The target was an ester cyclase from Micrococcales.

Target sequence: MSADAIAKSVDAMNSHDAKAFAATYAADAVVHDPLYPQPLKGRDAVEQDMVELLRAFPDVSLTVGPLFQDGGTFAAEYTLRGTHQGPLASPGGEIAATGNSFINNAAVFSTFNADGEVTEERRYYDAAGIMAQLGVTPAP

Starting minibinder: SDDDIERGRQLRVYLWVYVASLLQAYGLQELSEATYDVLFKAPDVEDLSLEEIQDRLLDLFRERAPDQPAFIEAARELFAAFNAAN

The predicted pose of the binder on its target:
């Protein structure tokens, strides 16, 4: 069930289908992401985040490592790759395409409901590292 | 000028990414909303220098996480490095 749900989400992202990706989340899902000051709440917020990702990185690709489980909590390592070929939304305006590529490793912790939809997710990754690879931030 | 305002907005986005990463590293994500509000929601933010904004963030961190001196020092060092690069 949860392995099937993860496989569906990976396939949806690799098919560049934001609605299919968001459909793997519960209607009341709560997603903690380091770049969002408040959690993403609900399937519509997850879909919009994916729309913005696909717009900036139309070639985005996701692979998933082994799945680990303790009780109702699941964890996996994900690798996301893309090329910055469209505008990237930010609170300070759009960041124009740089043409640069990135690779990002994330640890993701998830819980699922009885229907196999994600109810809570926590994402841990090096957001500053992504921006550095794109060449859009000065290094401290 | 319009170029200076746009550059200031870009620098605040970059600073947000670094500070959000630091909050995650120290387990202080509860401060993410307040941090974001200082950087993007304060009505006077476009009138402030980058250093004035950073001082507001340090004041916020000292007020809300006084028991986290290692984080506060790391934030101060991050801001100094950010300023030297920009």
């Amino acid at each position: 069930m949860s392995a099937d749900a993860i496989a569906k989400s990976v396939d949806a992202m690799n098919s560049h289908d934001a609605k299919a990706f968001a459909a793997t989340y519960a209607a009341d899902a709560v997603v903690h992401d380091p770049l969002y000051p408040q959690p993403l709440k609900g399937r519509d917020a997850v879909e919009q985040d994916m729309v913005e990702l696909l717009r900036a990185f139309p070639d985005v690709s996701l692979t998933v490592g082994p799945l680990f489980q303790d009780g109702g909590t699941f964890a996996a390592e994900y690798t996301l790759r893309g090329t910055h070929q469209g505008p990237l939304a930010s609170p300070g305006g759009e960041i124009a395409a740089t043409g640069n590529s990135f690779i990002n490793n994330a640890a993701v912790f998830s819980t699922f409901n009885a229907d196999g939809e994600v109810t809570e997710e926590r994402r841990y990754y090096d957001a500053a590292g992504i921006m550095a690879q794109l060449g859009v931030t000065p290094a401290p | 000028s319009d170029d200076d305002i746009e550059r200031g907005r870009q620098l605040r986005v970059y600073l947000w990414v670094y500070v959000a990463s630091l909050l995650q590293a120290y387990g202080l994500q509860e401060l993410s909303e307040a941090t974001y509000d200082v950087l993007f929601k304060a009505p006077d933010v476009e009138d402030l220098s980058l250093e004035e904004i950073q001082d507001r963030l340090l004041d916020l961190f000292r007020e809300r996480a006084p028991d986290q001196p290692a984080f506060i020092e790391a934030a101060r060092e991050l801001f100094a490095a950010f300023n030297a690069a920009n």

All structures and binding effects described here were computed, and would need to be confirmed by experiment.

## Trial 1: Q24I

The substitution Q24I, in binder helix 1, ranked far lower than the starting design. The glutamine had rested against target P34 and Y124 and hydrogen-bonded to the backbone of Y125. The variant could not be placed reliably on the target, perhaps because isoleucine has no polar group to offer that backbone.

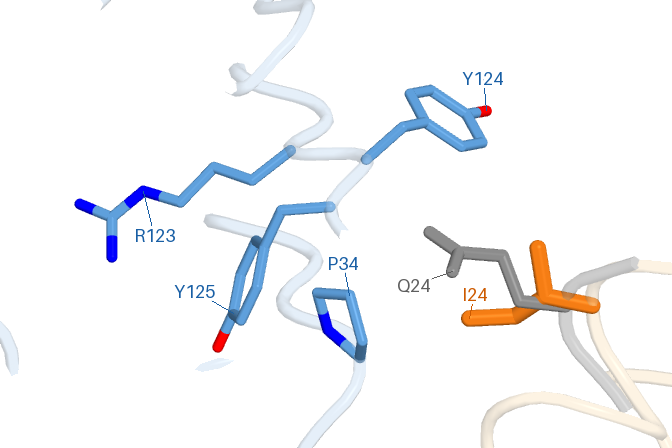
Q24I near target P34, Y124 and Y125, with the old side chain in gray, the new one in orange and target residues in blue. Only one of the repeated predictions is pictured each time, with dashes for its possible hydrogen bonds; only those that persist from model to model count as bonds in the text.

## Trial 2: V13Q

With V13Q, also in helix 1, the binder was predicted to bind more weakly. Valine had packed against target S90 and P91, whereas glutamine reached G92 and hydrogen-bonded to its backbone. Binder W16 also lost its packing with target L35. A long, flexible side chain may have fitted this loop too poorly for the new bond to compensate.

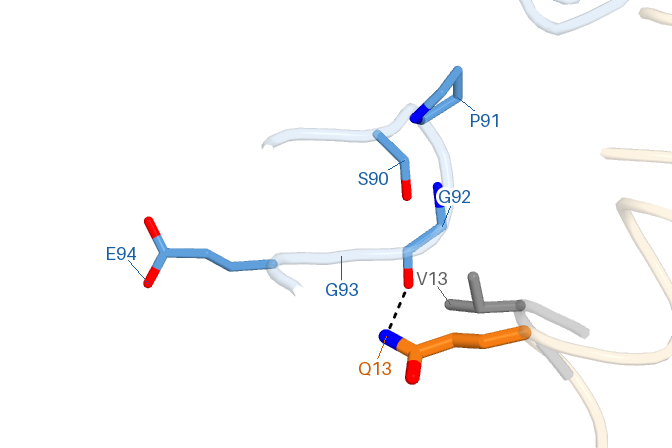
V13Q beside the target loop from S90 to E94.

## Trial 3: V13T/S32N

V13T/S32N ranked about level with the starting design, which remained the current lead. T13 exchanged valine's contacts for a hydrogen bond to the backbone of target G92. In helix 2, N32 lay against target P37 as serine had, and neighboring E33 gained a backbone-to-backbone hydrogen bond with that proline. The added bonds brought no net predicted benefit.

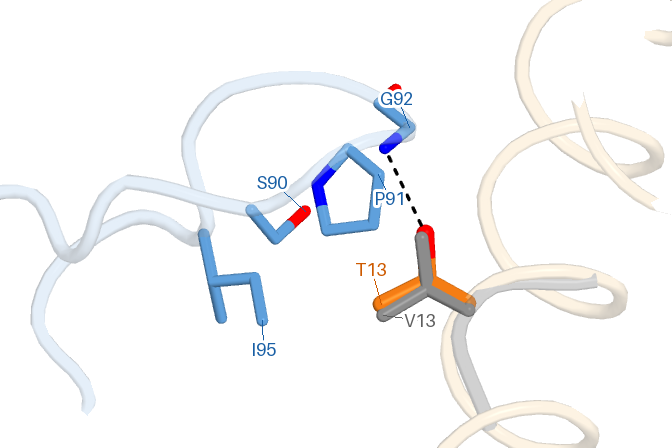
V13T with target S90, P91, G92 and I95.

## Trial 4: V13T

On its own, V13T gave a predicted gain and became the current lead. Threonine again bonded to the backbone of target G92, while target P138 gained contact with binder A85 and lost it with Y14. Threonine adds a hydroxyl while keeping valine's compact, branched shape, which may explain its advantage over glutamine. The comparison with trial 3 suggested that S32N had offset the benefit.

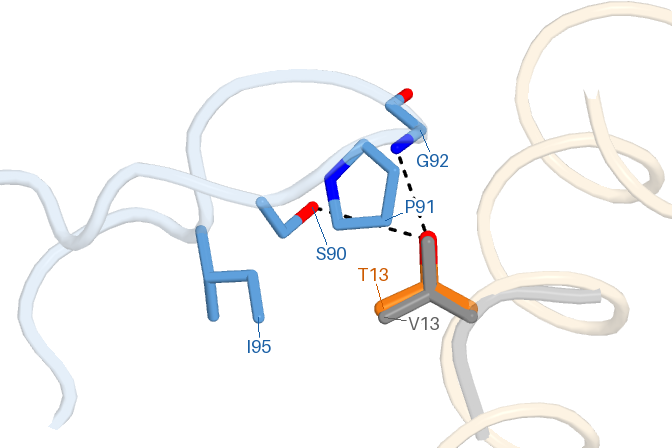
V13T next to target S90 through G92.

## Trial 5: Y14T/F40L

A large predicted loss followed Y14T/F40L. In helix 1, Y14 had contacted target M131, V136 and T137 and hydrogen-bonded to the V136 backbone; threonine only grazed V136. In helix 2, F40 had met target P91, but leucine found no lasting partner. Losing either aromatic ring could have been responsible.

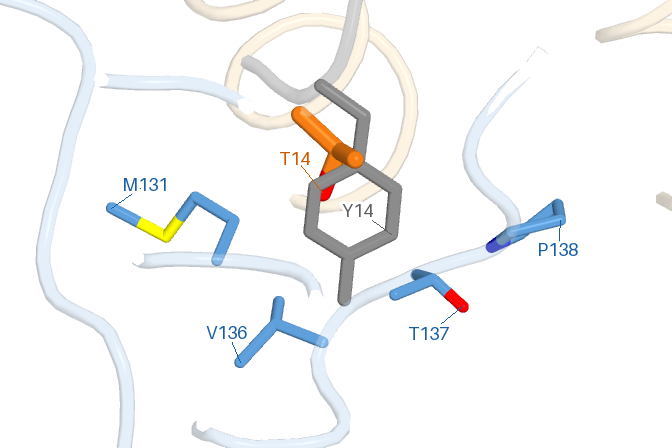
Y14T among target M131, V136, T137 and P138.

## Trial 6: Y18W/Y36G

The Y18W/Y36G variant was predicted to bind more tightly, and both substitutions were carried forward. In helix 1, Y18 had lain against target A128 and T137. Tryptophan instead covered P138, A139 and P140 and hydrogen-bonded to the P138 backbone, its broad ring plausibly suiting this proline-rich stretch.

In helix 2, G36 gave up most of tyrosine's contact with target P37 and P91. Binder W16 gained a backbone hydrogen bond to target P34 and packing with the target's own Y36, although binder Y14 lost its bond to target V136. Neither substitution was tried alone, so the credit could not be divided.

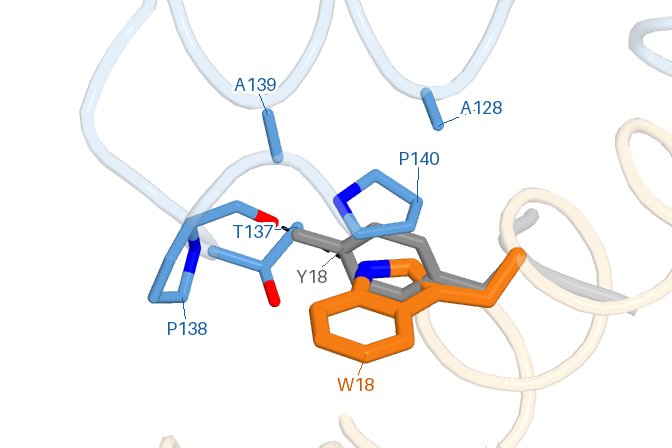
Y18W with target A128 and T137 through P140.

## Trial 7: W16V/V17Y

W16V/V17Y, in helix 1, was predicted to destabilize the complex severely. W16 had hydrogen-bonded to the backbones of target P34 and L35 and nestled against L35, Y36 and P37; valine merely brushed target P37 and P91. Y17 kept valine's contacts with target A127 and A128 and added L35, P91 and M131, and new hydrogen bonds formed elsewhere. These gains may not have made up for the tryptophan, or the tyrosine may itself have been too bulky.

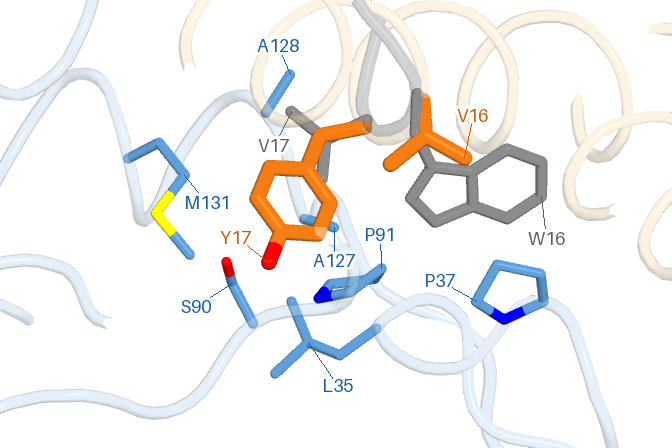
W16V and V17Y amid target L35, P37, P91, A127, A128 and M131.

## Trial 8: S21L

S21L ranked far below the current lead. The serine, in helix 1, had made only light contact with target D126 and A128, yet the variant had no well-defined binding mode. Leucine may have crowded the site or placed a nonpolar group against the aspartate's charge.

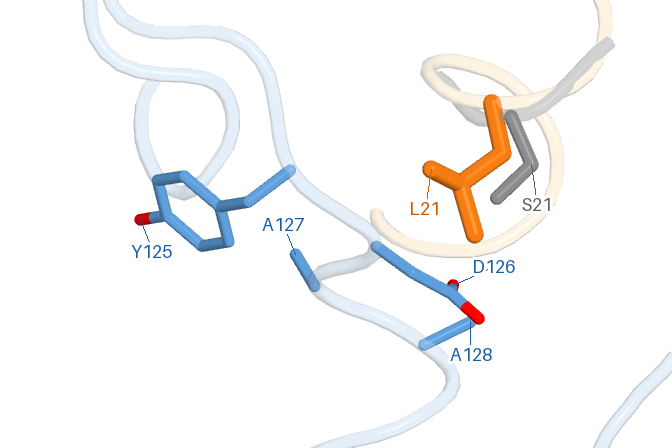
S21L overlaid on the earlier design's pose, near target Y125 through A128.

## Trial 9: W18I

The binder carrying W18I was predicted to bind much more weakly. Isoleucine just reached target A128, forfeiting tryptophan's backbone hydrogen bond and its coverage of P138 through P140. Binder L11 and N86 picked up contacts with target P138, but these apparently could not replace a large ring bearing a hydrogen-bond donor.

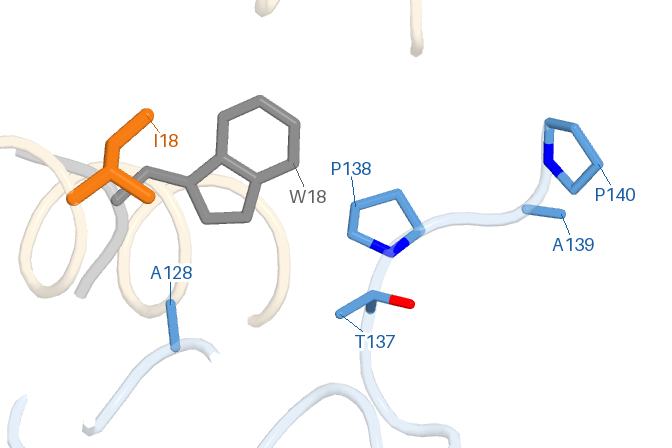
W18I beside target A128 and T137 through P140.

## Trial 10: V17E/S32N

V17E/S32N produced a large predicted loss. V17 had sat against target A127 and A128, and S32 against P37; no dependable complex emerged for the variant. Burying a carboxylate against the alanines would probably be costly, although S32N had already appeared unfavorable and may have contributed.

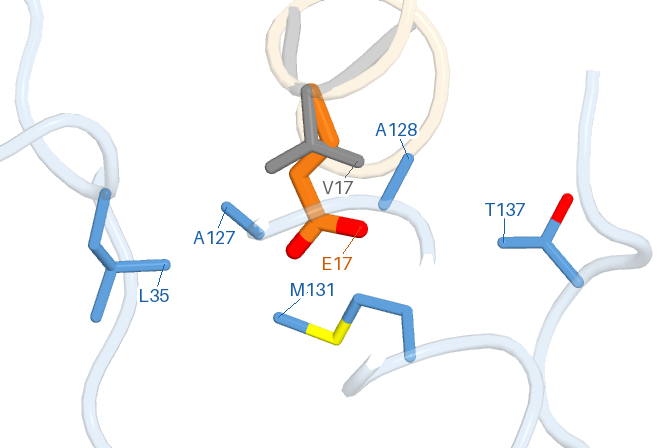
V17E overlaid on the earlier design's pose, with target L35, A127, A128 and M131.

## Trial 11: Q24V

Q24V was predicted to destabilize the complex greatly, and its bound arrangement was uncertain. In the current lead, Q24 only skimmed target Y124 and Y125, so its contacts alone did not explain the size of the effect. Together with Q24I, the result suggested that branched, nonpolar side chains were poorly matched to this site.

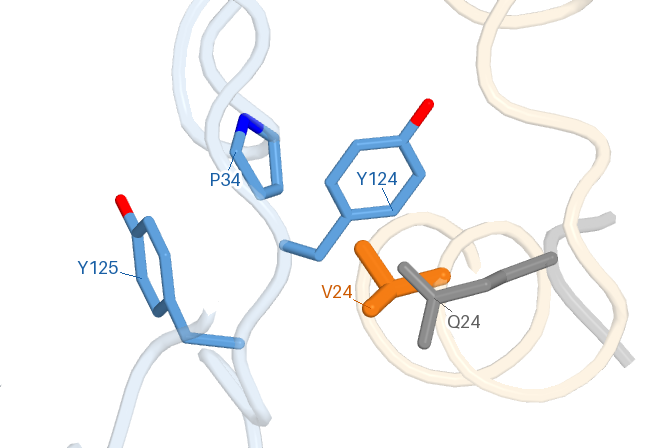
Q24V near target P34, Y124 and Y125.

## Trial 12: W18L/A20L

The helix 1 pair W18L/A20L ranked far lower and yielded no trustworthy model of the complex. W18L removed the ring that had spanned target P138 through P140, while A20L added bulk where alanine had lightly met target P34. Lost coverage, as with W18I, was a plausible cause, but so was crowding.

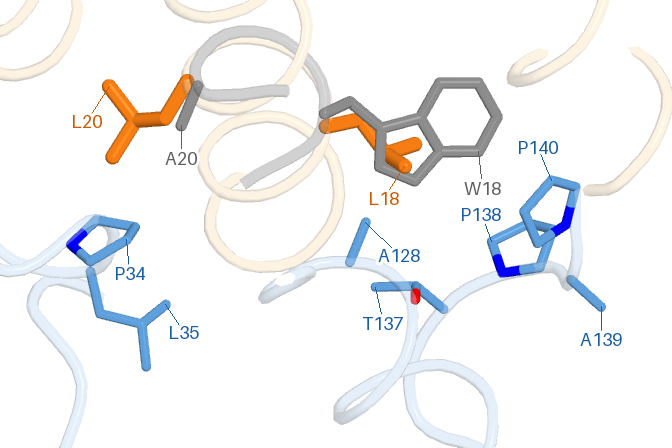
W18L and A20L with target P34, L35 and P138 through P140.

## Trial 13: R9A/F40L

Much weaker binding was predicted for R9A/F40L. Position 9, in helix 1, had marginal contact with target G92 both before and after. L40 retained phenylalanine's packing with target P37 and P91 but lost G92. These modest changes did not fully account for the outcome, although both variants containing F40L had now fared poorly.

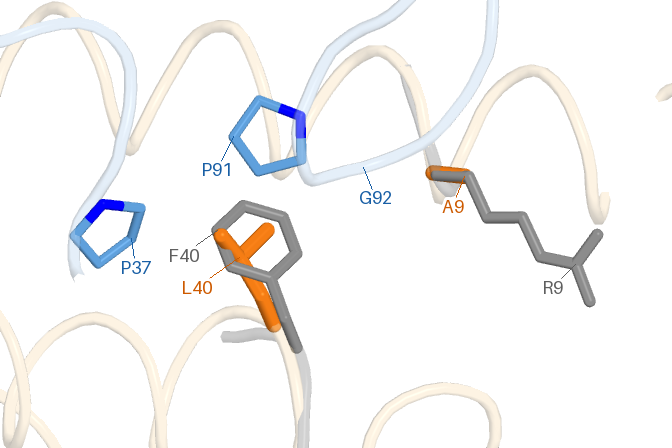
R9A and F40L around target P37, P91 and G92.

## Trial 14: F40S

F40S alone caused a large predicted loss, leaving the binder's placement unresolved. Phenylalanine had bridged two target loops, at P37 and at P91 and G92. Proline rings make good partners for an aromatic face, and a small, polar serine presumably could not fill the space between them.

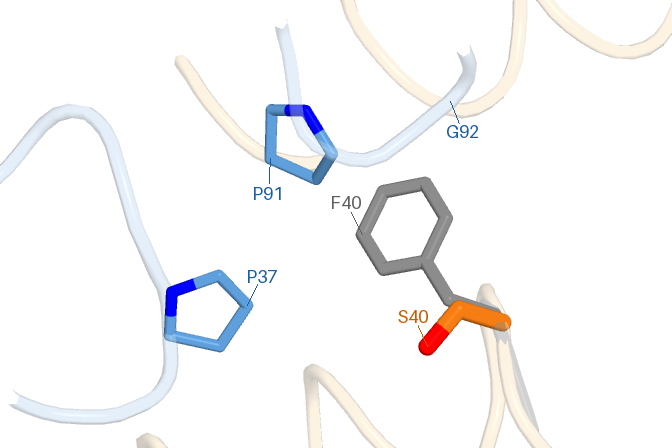
F40S overlaid on the earlier design's pose, beside target P37, P91 and G92.

## Trial 15: W16P/E33W

W16P/E33W ranked far lower than the current lead, with no reliable bound structure. Proline removed the indole that had engaged target P34 through P37 and probably distorted helix 1. In helix 2, tryptophan replaced a glutamate that had lain along target Q38 and P39, but its own effect could not be separated.

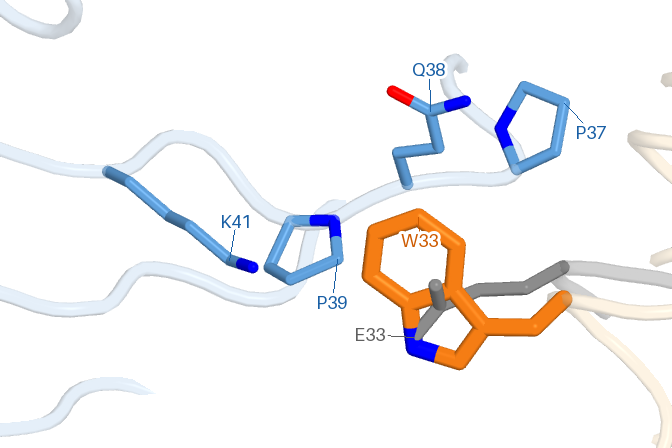
E33W overlaid on the earlier design's pose, near target P37, Q38, P39 and K41.

## Trial 16: A20S/V38I

A20S/V38I was predicted to stabilize the complex and became the current lead. S20 turned alanine's faint contact with target P34 into a hydrogen bond to its backbone. Nearby, binder S21 bonded to target D126, Q24 bonded to the backbone of target Y125, and V17 met target M131, although some packing with target S90 and P138 was lost. Position 38, in helix 2, had no persistent target contact with either side chain. The small hydroxyl offered the more direct explanation, but an indirect contribution from I38 remained possible.

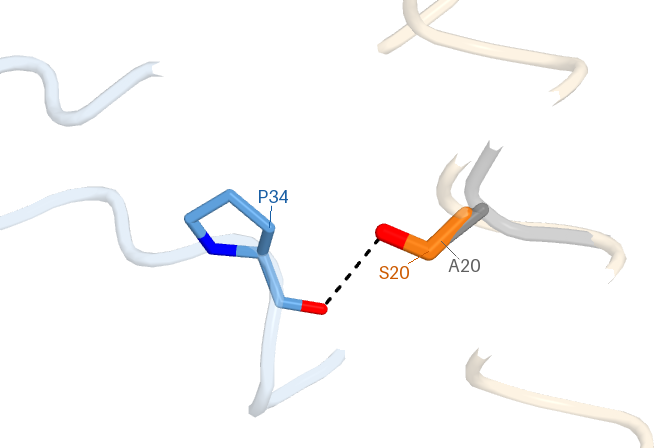
A20S beside target P34.

## Trial 17: E33Y/G36P

With E33Y/G36P, the binder was predicted to bind far more weakly and could not be positioned with confidence. E33 had contacted target Q38 and P39, with a backbone hydrogen bond to Q38, while G36 had lain at the edge of target P37. Proline may have disrupted helix 2, and an aromatic residue at position 33 may also have fitted badly.

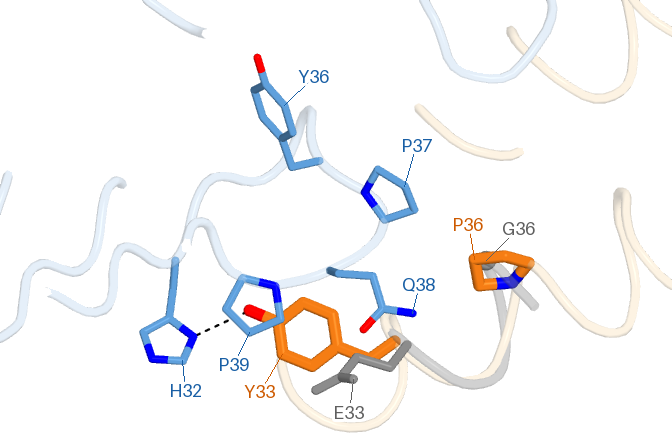
E33Y and G36P near target H32 and Y36 through P39.

## The resulting design

The best design combined V13T/Y18W/A20S/Y36G/V38I. It ranked far higher than the starting design, and its interface was predicted with confidence.

Final sequence: SDDDIERGRQLRTYLWVWVSSLLQAYGLQELSEATGDILFKAPDVEDLSLEEIQDRLLDLFRERAPDQPAFIEAARELFAAFNAAN

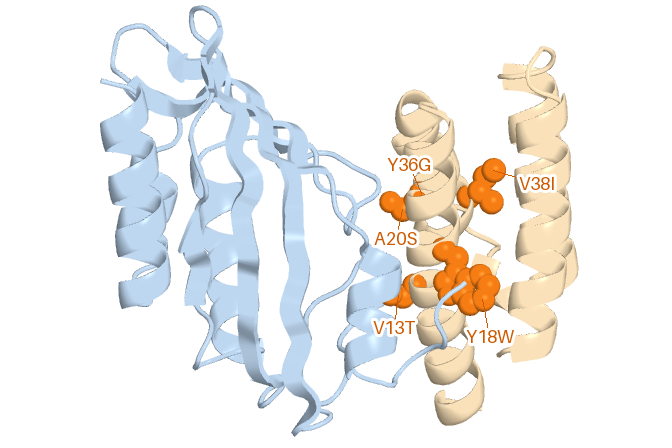
The final complex, with the target in pale blue, the binder in pale orange and side chains that differ from the start as orange spheres.

The predictions favored a binder that laid aromatic rings against the target's proline-rich loops and offered hydrogen bonds to its backbone. Binder W18 covered target A139 and P140, and F40 bridged target P37 and P91, with single substitutions supporting both. W16 along target P34 through P37, and Y14 against target V136 and T137, also appeared important, although they were changed only in pairs.

Around these rings, the preferred side chains were mostly compact: T13 bonding to target S90 and G92, S20 to target P34, S21 to target D126, and nonpolar V17 against target A127, A128 and M131. Position 24 favored glutamine, whose amide could reach the backbone of target Y125.

The predictions argued against shrinking the aromatic residues, lengthening position 13, or placing branched nonpolar side chains at 21 and 24. Less directly, paired substitutions cautioned against charge or bulk at 17, bulk at 20, asparagine at 32, aromatic residues at 33 and proline within either interface helix.